User: How can an antibody grip a mostly helical site where several arginines lie among an aspartate, small polar residues and hydrophobic side chains? The target is an immunity protein from Pseudomonas.

Target: MNHIKDIIINESIADVLTALAPISSQPRIDRLYTSYRFEALGTGELWNTYEKLIIDGVLARDERGRATKGPNWKEPDFITQEKYSLTEE

Starting Fv: VH: EVQLVESGGGLVQPGGSLRLSCAASGFTPRDPYAHWVRQAPGKGLEWVGWIRTDSGNTDYADSVKGRFTISADTSKNTAYLQMNSLRAEDTAVYYCARQRDGQSGFLYWGQGTLVTVSS VL: DIQMTQSPSSLSASVGDRVTITCRASQDIDNDLAWYQQKPGKAPKLLIYSASSLQSGVPSRFSGSGSGTDFTLTISSLQPEDFATYYCQQNFYYPGTFGQGTKVEIK

The two are predicted to dock like this:
Amino acid sequence: MNHIKDIIINESIADVLTALAPISSQPRIDRLYTSYRFEALGTGELWNTYEKLIIDGVLARDERGRATKGPNWKEPDFITQEKYSLTEE
Amino acid sequence: EVQLVESGGGLVQPGGSLRLSCAASGFTPRDPYAHWVRQAPGKGLEWVGWIRTDSGNTDYADSVKGRFTISADTSKNTAYLQMNSLRAEDTAVYYCARQRDGQSGFLYWGQGTLVTVSS
Amino acid sequence: DIQMTQSPSSLSASVGDRVTITCRASQDIDNDLAWYQQKPGKAPKLLIYSASSLQSGVPSRFSGSGSGTDFTLTISSLQPEDFATYYCQQNFYYPGTFGQGTKVEIK
Repeated sequence: MNHIKDIIINESIADVLTALAPISSQPRIDRLYTSYRFEALGTGELWNTYEKLIIDGVLARDERGRATKGPNWKEPDFITQEKYSLTEE
Repeated sequence: EVQLVESGGGLVQPGGSLRLSCAASGFTPRDPYAHWVRQAPGKGLEWVGWIRTDSGNTDYADSVKGRFTISADTSKNTAYLQMNSLRAEDTAVYYCARQRDGQSGFLYWGQGTLVTVSS
Repeated sequence: DIQMTQSPSSLSASVGDRVTITCRASQDIDNDLAWYQQKPGKAPKLLIYSASSLQSGVPSRFSGSGSGTDFTLTISSLQPEDFATYYCQQNFYYPGTFGQGTKVEIK
């Protein structure tokens, strides 16, 4: 994503994790938040949101514990609305 | 900067237990993981497990799962590795390690503590 | 788990030689690859993070390259103090797996 810093800063943690966790890794996402939005990590909100998305079926874990799309997974609005890839502003 | 010091290593019989400590001094990295890495004599590096300081959650290598427990006391800037049901193949120097903020590599390492599991 | 395959297992070279060590990941790890130097009786020392970023205080003769699955550590002009074992490690997923190591001997 060309706008990863802006996405981390501006979008909800739930939407970011929903979009990125299935196509990236938890360590990489943790490093993005450490770099751009540390308070989400330091307060524990990032981890709690991750676990809630698993509980809610938005995300799931494979047999190795890695995040996948869950049965209730739905593409977040910032992706479907092309918030960061629009060329007509 | 961050300094890490392991302690608690020693000689133990098979089936025995040991608890290792990793005391941190200096400022604490923002990266949430504290890792344990071991190295058997003359062998390579093997990741053992981590604890997340933000949640208390842990994960372990298959070789130690069910026998080792990682914990932390954030008020003391100390992580622990409780090793139970020790086996000869657990003989190694045990390191604690941490990443610098936003980095994928382990910048901070302790000097290691030797655990010897022998009859 | 992601397997890291390092080659060669050992090499001998002269002071001033260009030394190349390779590391291959069993799947795409983007640039989440670190290189370490370890001398006998010492903890590993981080040389390179994020595949190609030189850690502060590491001599500029060390460089890293690659992304995806194939990575290289290069020492442009080997020095006597570079006698050590070198490890790659991926941190894309945990367990953060290490290569088996490359022992570099100076002749």

Reply: Covering charged groups strips away their water, so a binder generally must offer salt bridges or hydrogen bonds in return. Every structure and binding outcome here is a prediction, untested by experiment.

H: and L: mark the antibody's heavy and light chains, each numbered sequentially; unprefixed residues are the target's. Each candidate is compared with the parent sequence, the best design so far.

User: What does H:Arg52Met/H:Gly102Asp/L:Asn91Tyr do? H:Arg52 pairs with Asp30 and touches Trp47, H:Gly102 grazes Arg31, Thr34 and Ser35, and L:Asn91's backbone hydrogen-bonds to Arg31.

Reply: It is expected to reduce affinity greatly. No reliable pose emerges, so the lost salt bridge is only one possible cause.

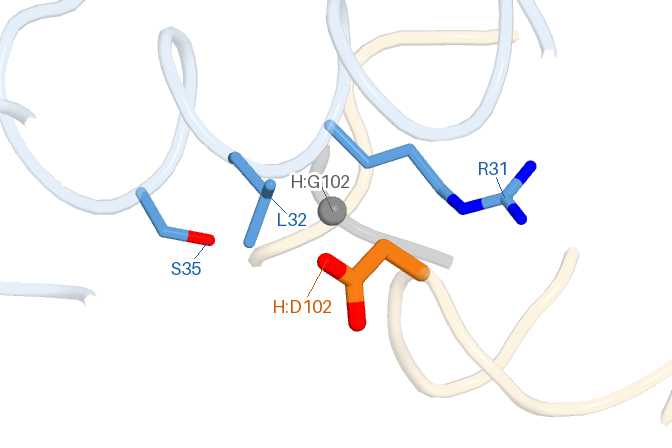
H:Gly102Asp near Arg31, Leu32 and Ser35, with the old residue gray, the new orange and the target blue. These views use one predicted model apiece and draw its polar contacts as dashes; the text goes by what most predictions agree on, which may be fewer bonds.

User: And H:Pro32Val/L:Phe92Met? The proline rests on Leu41; the phenylalanine contacts Ser25 and Arg28, its backbone bonding to Ser25.

Reply: A large drop in affinity is expected. The binder cannot be placed confidently; altered loop shape or lost aromatic packing could be responsible.

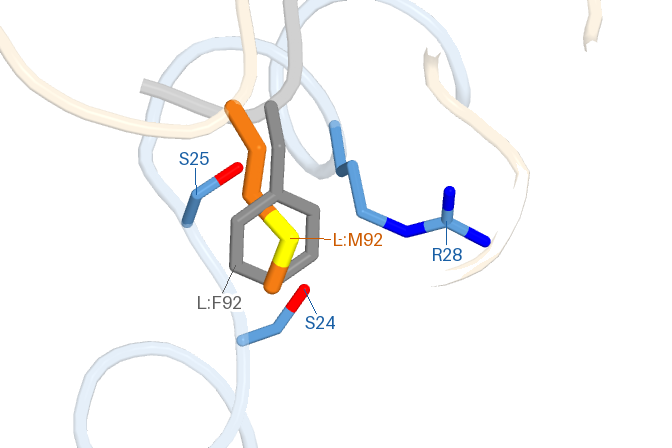
L:Phe92Met overlaid on the parent pose, near Ser24, Ser25 and Arg28.

User: What about those positions in H:Pro32Phe/H:Gln99Ala/L:Phe92Gln? H:Gln99 only brushes Arg31.

Reply: This too is expected to reduce affinity sharply, leaving the pose uncertain. The proline, the phenylalanine or both may be hard to replace.

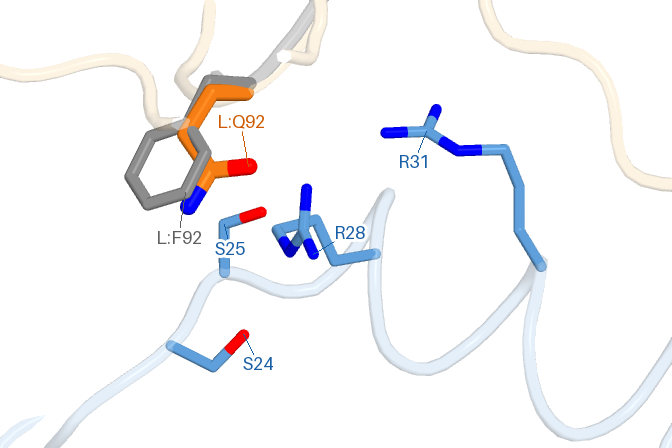
L:Phe92Gln overlaid on the parent pose, near Ser25, Arg28 and Arg31.

User: In H:Arg30Asn/H:Gln103Ala, the original arginine lies against Phe38 and the glutamine skims Arg31. What happens?

Reply: Expected affinity falls steeply, with no dependable pose. Asparagine may be too short to cover Phe38, though neither replacement is tested alone.

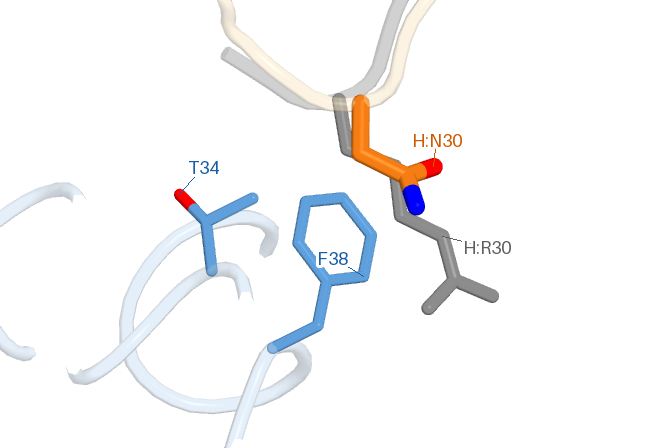
H:Arg30Asn overlaid on the parent pose, near Thr34 and Phe38.

User: What of H:Arg52Asn/H:Asn57Ile in CDR-H2? Both original residues touch Trp47, with H:Asn57 hydrogen-bonding to it and H:Arg52 pairing with Asp30.

Reply: The pair is expected to reduce affinity greatly. Its contacts are uncertain, but neither new side chain can balance Asp30's charge, a plausible cost.

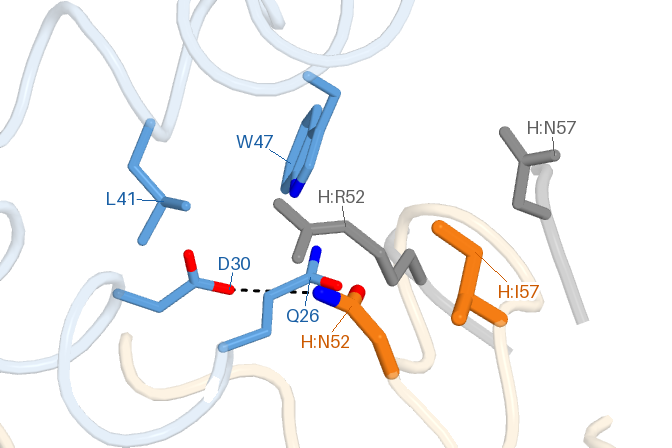
H:Arg52Asn/H:Asn57Ile near Asp30, Leu41 and Trp47.

User: How does H:Asp101Gln/L:Phe92Pro/L:Tyr93Thr fare? H:Asp101 touches Thr34, L:Phe92 meets Ser25 and Arg28, and L:Tyr93 meets Ser25 and Arg66.

Reply: It is expected to reduce affinity. The glutamine keeps Thr34, the proline keeps Arg28, and both light-chain residues bond backbone to backbone with Ser25. However, the pose shifts: H:Tyr33 gains Gln26 and Pro27, while packing on Phe38 and Leu41 and a hydrogen bond to Trp47 disappear. Those losses may outweigh the gains.

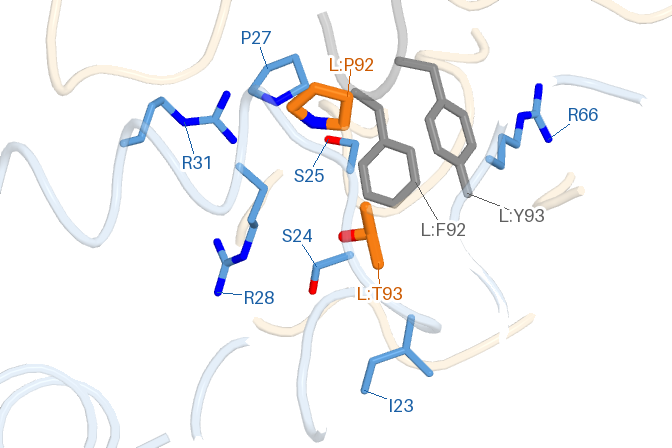
L:Phe92Pro/L:Tyr93Thr near Ser25, Arg28 and Arg66.

User: And H:Gln103Asp/L:Phe92Leu, changing the residue that skims Arg31 and the ring against Ser25 and Arg28?

Reply: Affinity is expected to fall heavily, and no trustworthy pose results. Leucine may imitate a flat ring poorly, or the added charge may be misplaced.

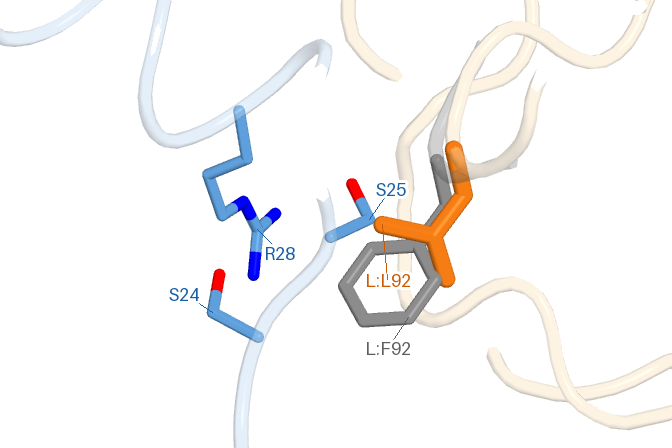
L:Phe92Leu near Ser24, Ser25 and Arg28.

User: What about L:Asp30Tyr/L:Tyr93Asn? The aspartate forms a salt bridge with Arg28, and L:Tyr93 lies against Ser25 and Arg66.

Reply: This candidate is expected to enhance affinity and becomes the parent sequence. L:Tyr30 makes no lasting contact, but L:Asn93 touches Ser24 and hydrogen-bonds to the backbones of Ile23 and Ser25. A small amide plausibly suits that loop, though its effect is not isolated. Elsewhere, H:Tyr33 and H:Trp50 gain Pro27 and H:Asp59 pairs with Arg66, while contacts with Leu41 and Trp47 are lost.

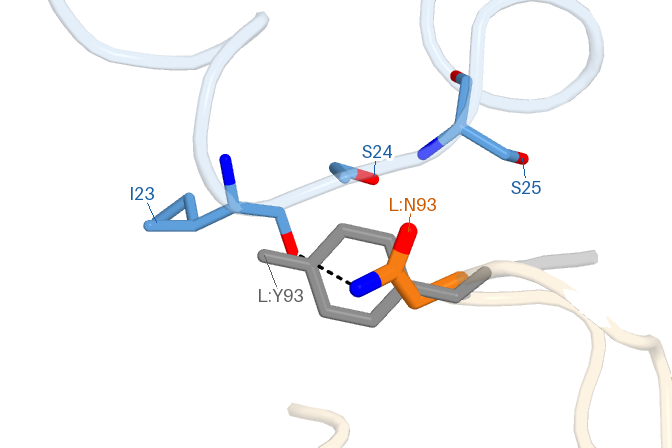
L:Tyr93Asn near Ile23, Ser24 and Ser25, with the old binder overlaid on the new pose.

User: What does H:Arg30Tyr/H:Gly102Arg/L:Phe92Leu do? H:Arg30 touches Phe38, H:Gly102's backbone now bonds to Ser35, and L:Phe92 covers Ile23, Ser24 and Arg28.

Reply: It is expected to reduce affinity greatly. Without a reliable pose, crowding near Ser35 and loss of the phenylalanine ring remain guesses.

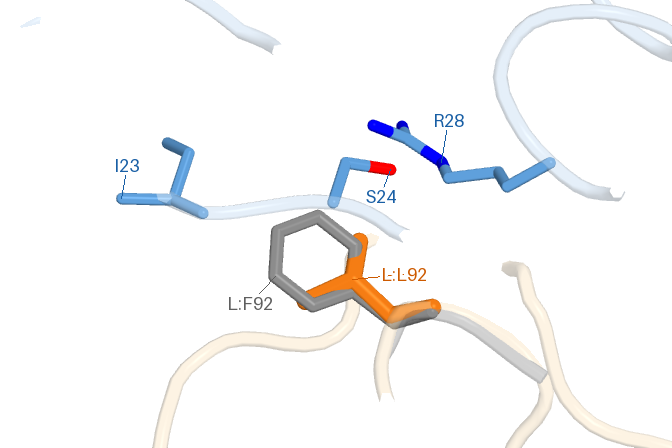
L:Phe92Leu near Ile23, Ser24 and Arg28.

User: And H:Tyr33Arg/H:Gly102Asp? The tyrosine rests on Pro27 and hydrogen-bonds to Asp30; the glycine bonds to Ser35.

Reply: Much weaker binding is expected, with the pose unresolved. Arginine could complement Asp30, but the tyrosine's packing or the glycine's flexibility may matter more.

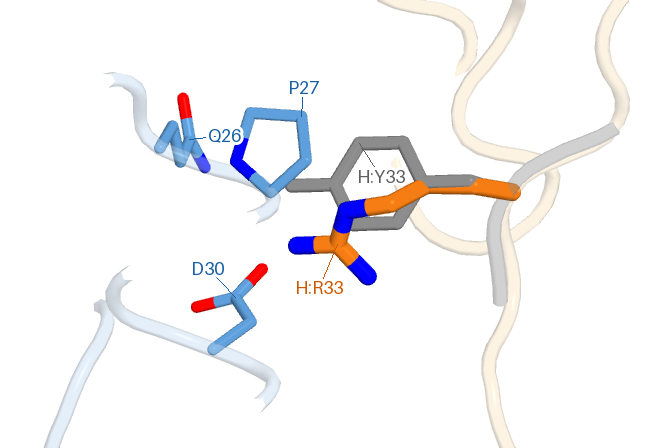
H:Tyr33Arg overlaid on the parent pose, near Gln26, Pro27 and Asp30.

User: How about H:Gln99Tyr/L:Tyr30Asp/L:Asn93Ser? H:Gln99 now hydrogen-bonds to Arg31, L:Tyr30 lacks a steady partner, and L:Asn93 bonds to Ile23 and Ser25.

Reply: Expected affinity is about unchanged, so the parent sequence stays. H:Tyr99 keeps the Arg31 bond, L:Asp30 regains its Arg28 salt bridge, and L:Ser93 touches Ser24 without bonding to the loop backbone. Gain and loss may cancel.

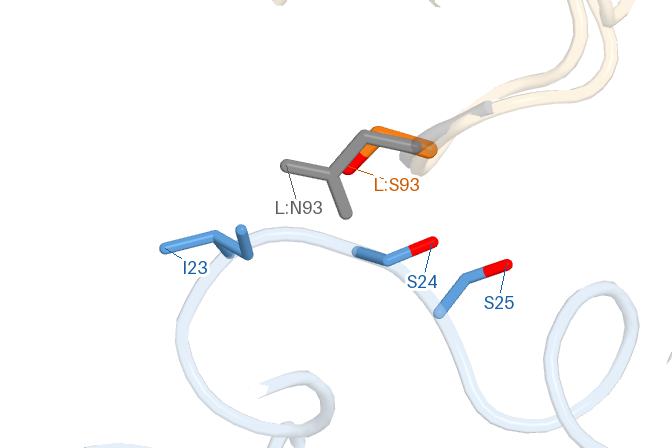
L:Asn93Ser near Ile23, Ser24 and Ser25.

User: What of H:Arg52Asn/L:Tyr30Asp, replacing the partner of target Asp30 and that unengaged tyrosine?

Reply: This is expected to reduce affinity sharply, with no credible pose. The previous candidate tolerates L:Tyr30Asp, so suspicion falls on losing H:Arg52's salt bridge, without proof.

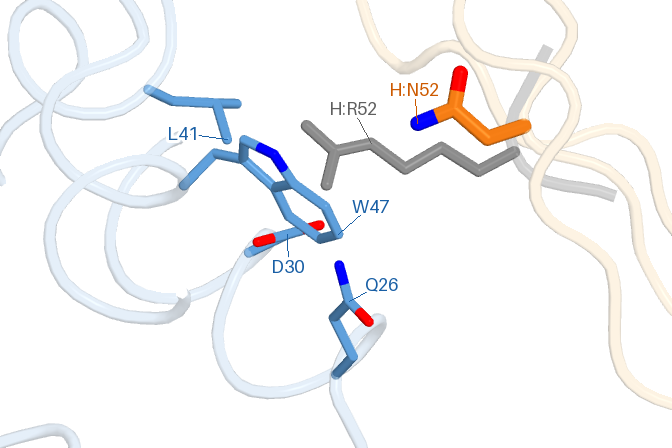
H:Arg52Asn overlaid on the parent pose, near Asp30 and Trp47.

User: And H:Arg52Asn/L:Asp32Gln? H:Arg52 pairs with Asp30, and L:Asp32 with Arg28 and Arg31.

Reply: A large loss of affinity is expected. The pose is uncertain, but neutralizing both residues probably leaves those target charges poorly compensated.

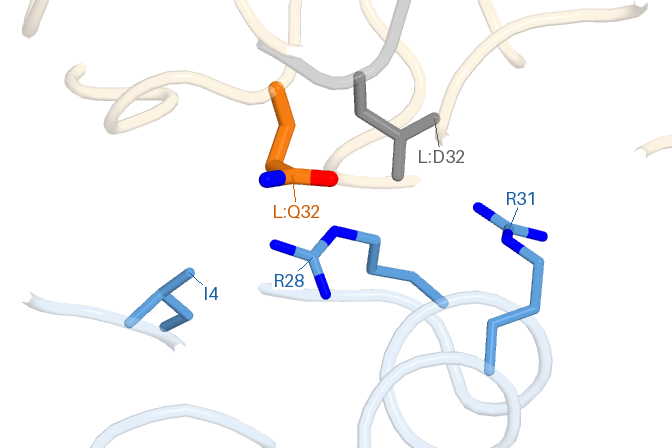
L:Asp32Gln near Ile4, Arg28 and Arg31.

User: What about L:Asn91Leu/L:Tyr94Ser in CDR-L3? L:Asn91's backbone bonds to Arg31; L:Tyr94 touches Ser25, Pro27 and Arg66 and bonds to Gln26's backbone.

Reply: Together they are expected to enhance affinity, and both enter the parent sequence. Leucine keeps the backbone bond, which needs no particular side chain, and serine still touches Arg66. H:Tyr33 and H:Trp50 gain Gln26, and H:Asp59 settles against Arg66. Removing the bulky ring may let the heavy chain sit closer, although either replacement could contribute.

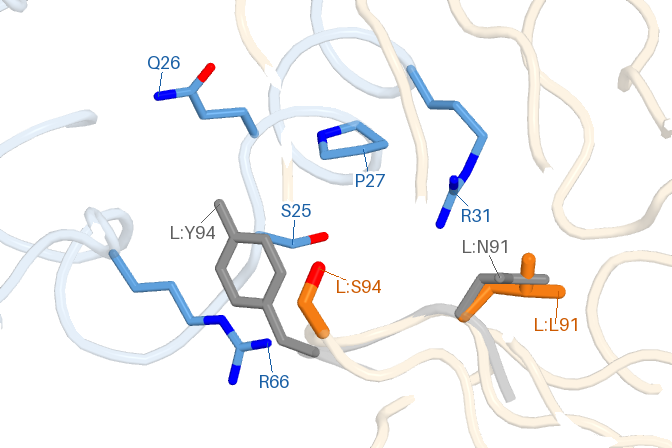
L:Asn91Leu/L:Tyr94Ser near Gln26, Pro27, Arg31 and Arg66.

User: How does H:Arg30Leu/H:Asp101Trp/L:Tyr30Ile fare? H:Arg30 touches Phe38, H:Asp101 touches Thr34, and L:Tyr30 grazes Asn2 and Arg28.

Reply: Predicted affinity holds level, and the parent sequence is retained. The tryptophan spans Thr34 and Phe38 and the isoleucine reaches Met1, but the leucine has no stable contact. Coverage of Phe38 may simply pass between loops.

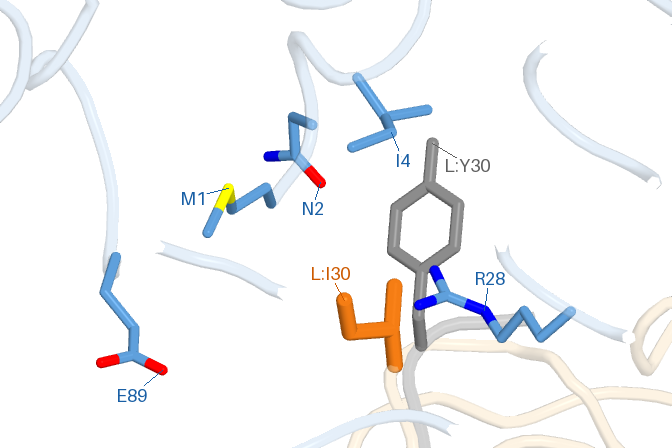
L:Tyr30Ile near Met1, Asn2 and Arg28.

User: And H:Arg30Tyr/H:Asp31Asn/H:Gln99Met? H:Arg30 lies on Phe38, H:Asp31 brushes Arg31, and H:Gln99 hydrogen-bonds to Arg31.

Reply: This combination is expected to enhance affinity and becomes the parent sequence. H:Tyr30 covers Thr34 and Phe38, while H:Asp101 loses Thr34. H:Met99 lies against Arg31 without the hydrogen bond, H:Asn31 remains marginal, and L:Asp32 gains packing on Arg28. Better nonpolar fit along the helix may explain the gain, but no single replacement can be credited.

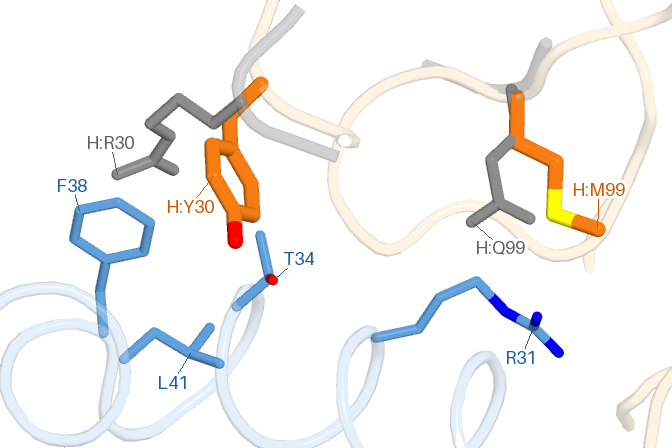
H:Arg30Tyr/H:Gln99Met near Arg31, Thr34 and Phe38.

User: What does H:Asn31Asp/L:Asn93Tyr do? It restores starting residues where H:Asn31 skims Arg31 and L:Asn93 bonds to Ile23 and Ser25.

Reply: It is expected to reduce affinity greatly. H:Asp31 still hardly meets Arg31, while L:Tyr93 merely rests on Ile23. Contacts shift elsewhere, with gains at Trp47 and Ser35 and losses at Arg66. The missing bonds to the loop backbone are a likely cause, though the added charge could contribute.

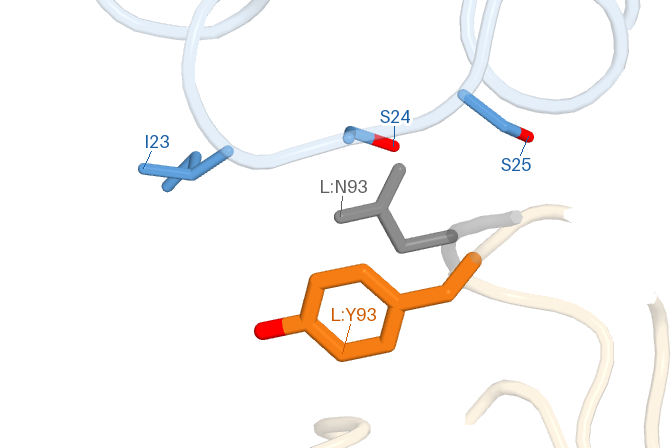
L:Asn93Tyr near Ile23, Ser24 and Ser25.

User: What about L:Tyr30Asn/L:Ser94Glu? The tyrosine grazes Arg28 and the serine touches Arg66.

Reply: Affinity is expected to stay similar, so neither is kept. L:Asn30 bonds to Met1's backbone and L:Glu94 touches Ser25 instead of Arg66, while L:Asp1 loses its salt bridge with Arg64. These exchanges may balance out.

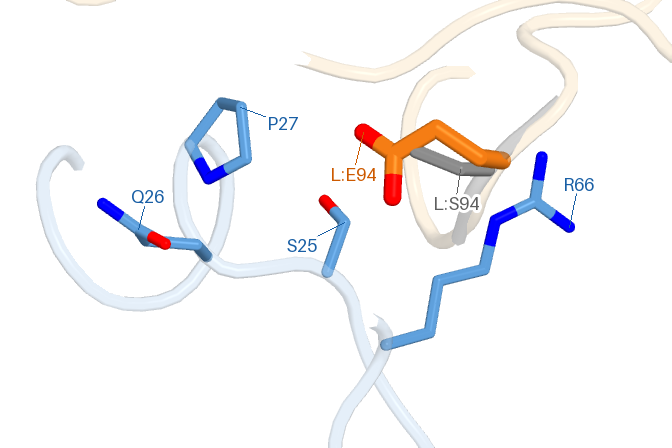
L:Ser94Glu near Ser25, Pro27 and Arg66.

User: Which design is best overall?

Reply: The one carrying H:Arg30Tyr/H:Asp31Asn/H:Gln99Met and L:Asp30Tyr/L:Asn91Leu/L:Tyr93Asn/L:Tyr94Ser. Its interface is confidently modelled, and its predicted affinity is far above the starting design's.

Final Fv: VH: EVQLVESGGGLVQPGGSLRLSCAASGFTPYNPYAHWVRQAPGKGLEWVGWIRTDSGNTDYADSVKGRFTISADTSKNTAYLQMNSLRAEDTAVYYCARMRDGQSGFLYWGQGTLVTVSS VL: DIQMTQSPSSLSASVGDRVTITCRASQDIYNDLAWYQQKPGKAPKLLIYSASSLQSGVPSRFSGSGSGTDFTLTISSLQPEDFATYYCQQLFNSPGTFGQGTKVEIK

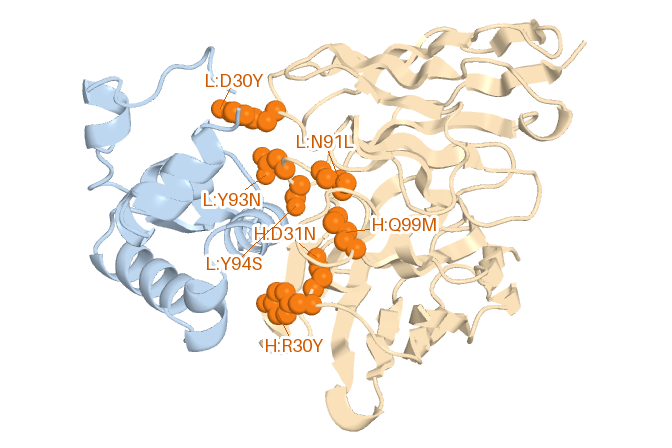
The final complex, with the target pale blue, the binder pale orange and changed side chains as orange spheres.

User: What does this target want from a binder?

Reply: The predictions favor matched charges: H:Arg52 for Asp30, L:Asp32 for Arg28 and Arg31, H:Asp59 for Arg66, and framework H:Asp62 and L:Asp1 for Arg64. They also favor aromatic packing, with H:Tyr30 on Thr34 and Phe38, H:Tyr33 and H:Trp50 around Pro27, and L:Phe92 against Ile23, Ser24 and Arg28. The small amide of L:Asn93 suits the target's loop backbone, and the best design combines it with small L:Ser94 and nonpolar L:Leu91 and H:Met99. Light-chain position 30 appears tolerant.

They disfavor removing H:Arg52's charge, replacing L:Phe92, putting charged residues at H:Gly102, or returning L:Asn93 to tyrosine. Because every candidate combines replacements, these preferences remain inferences.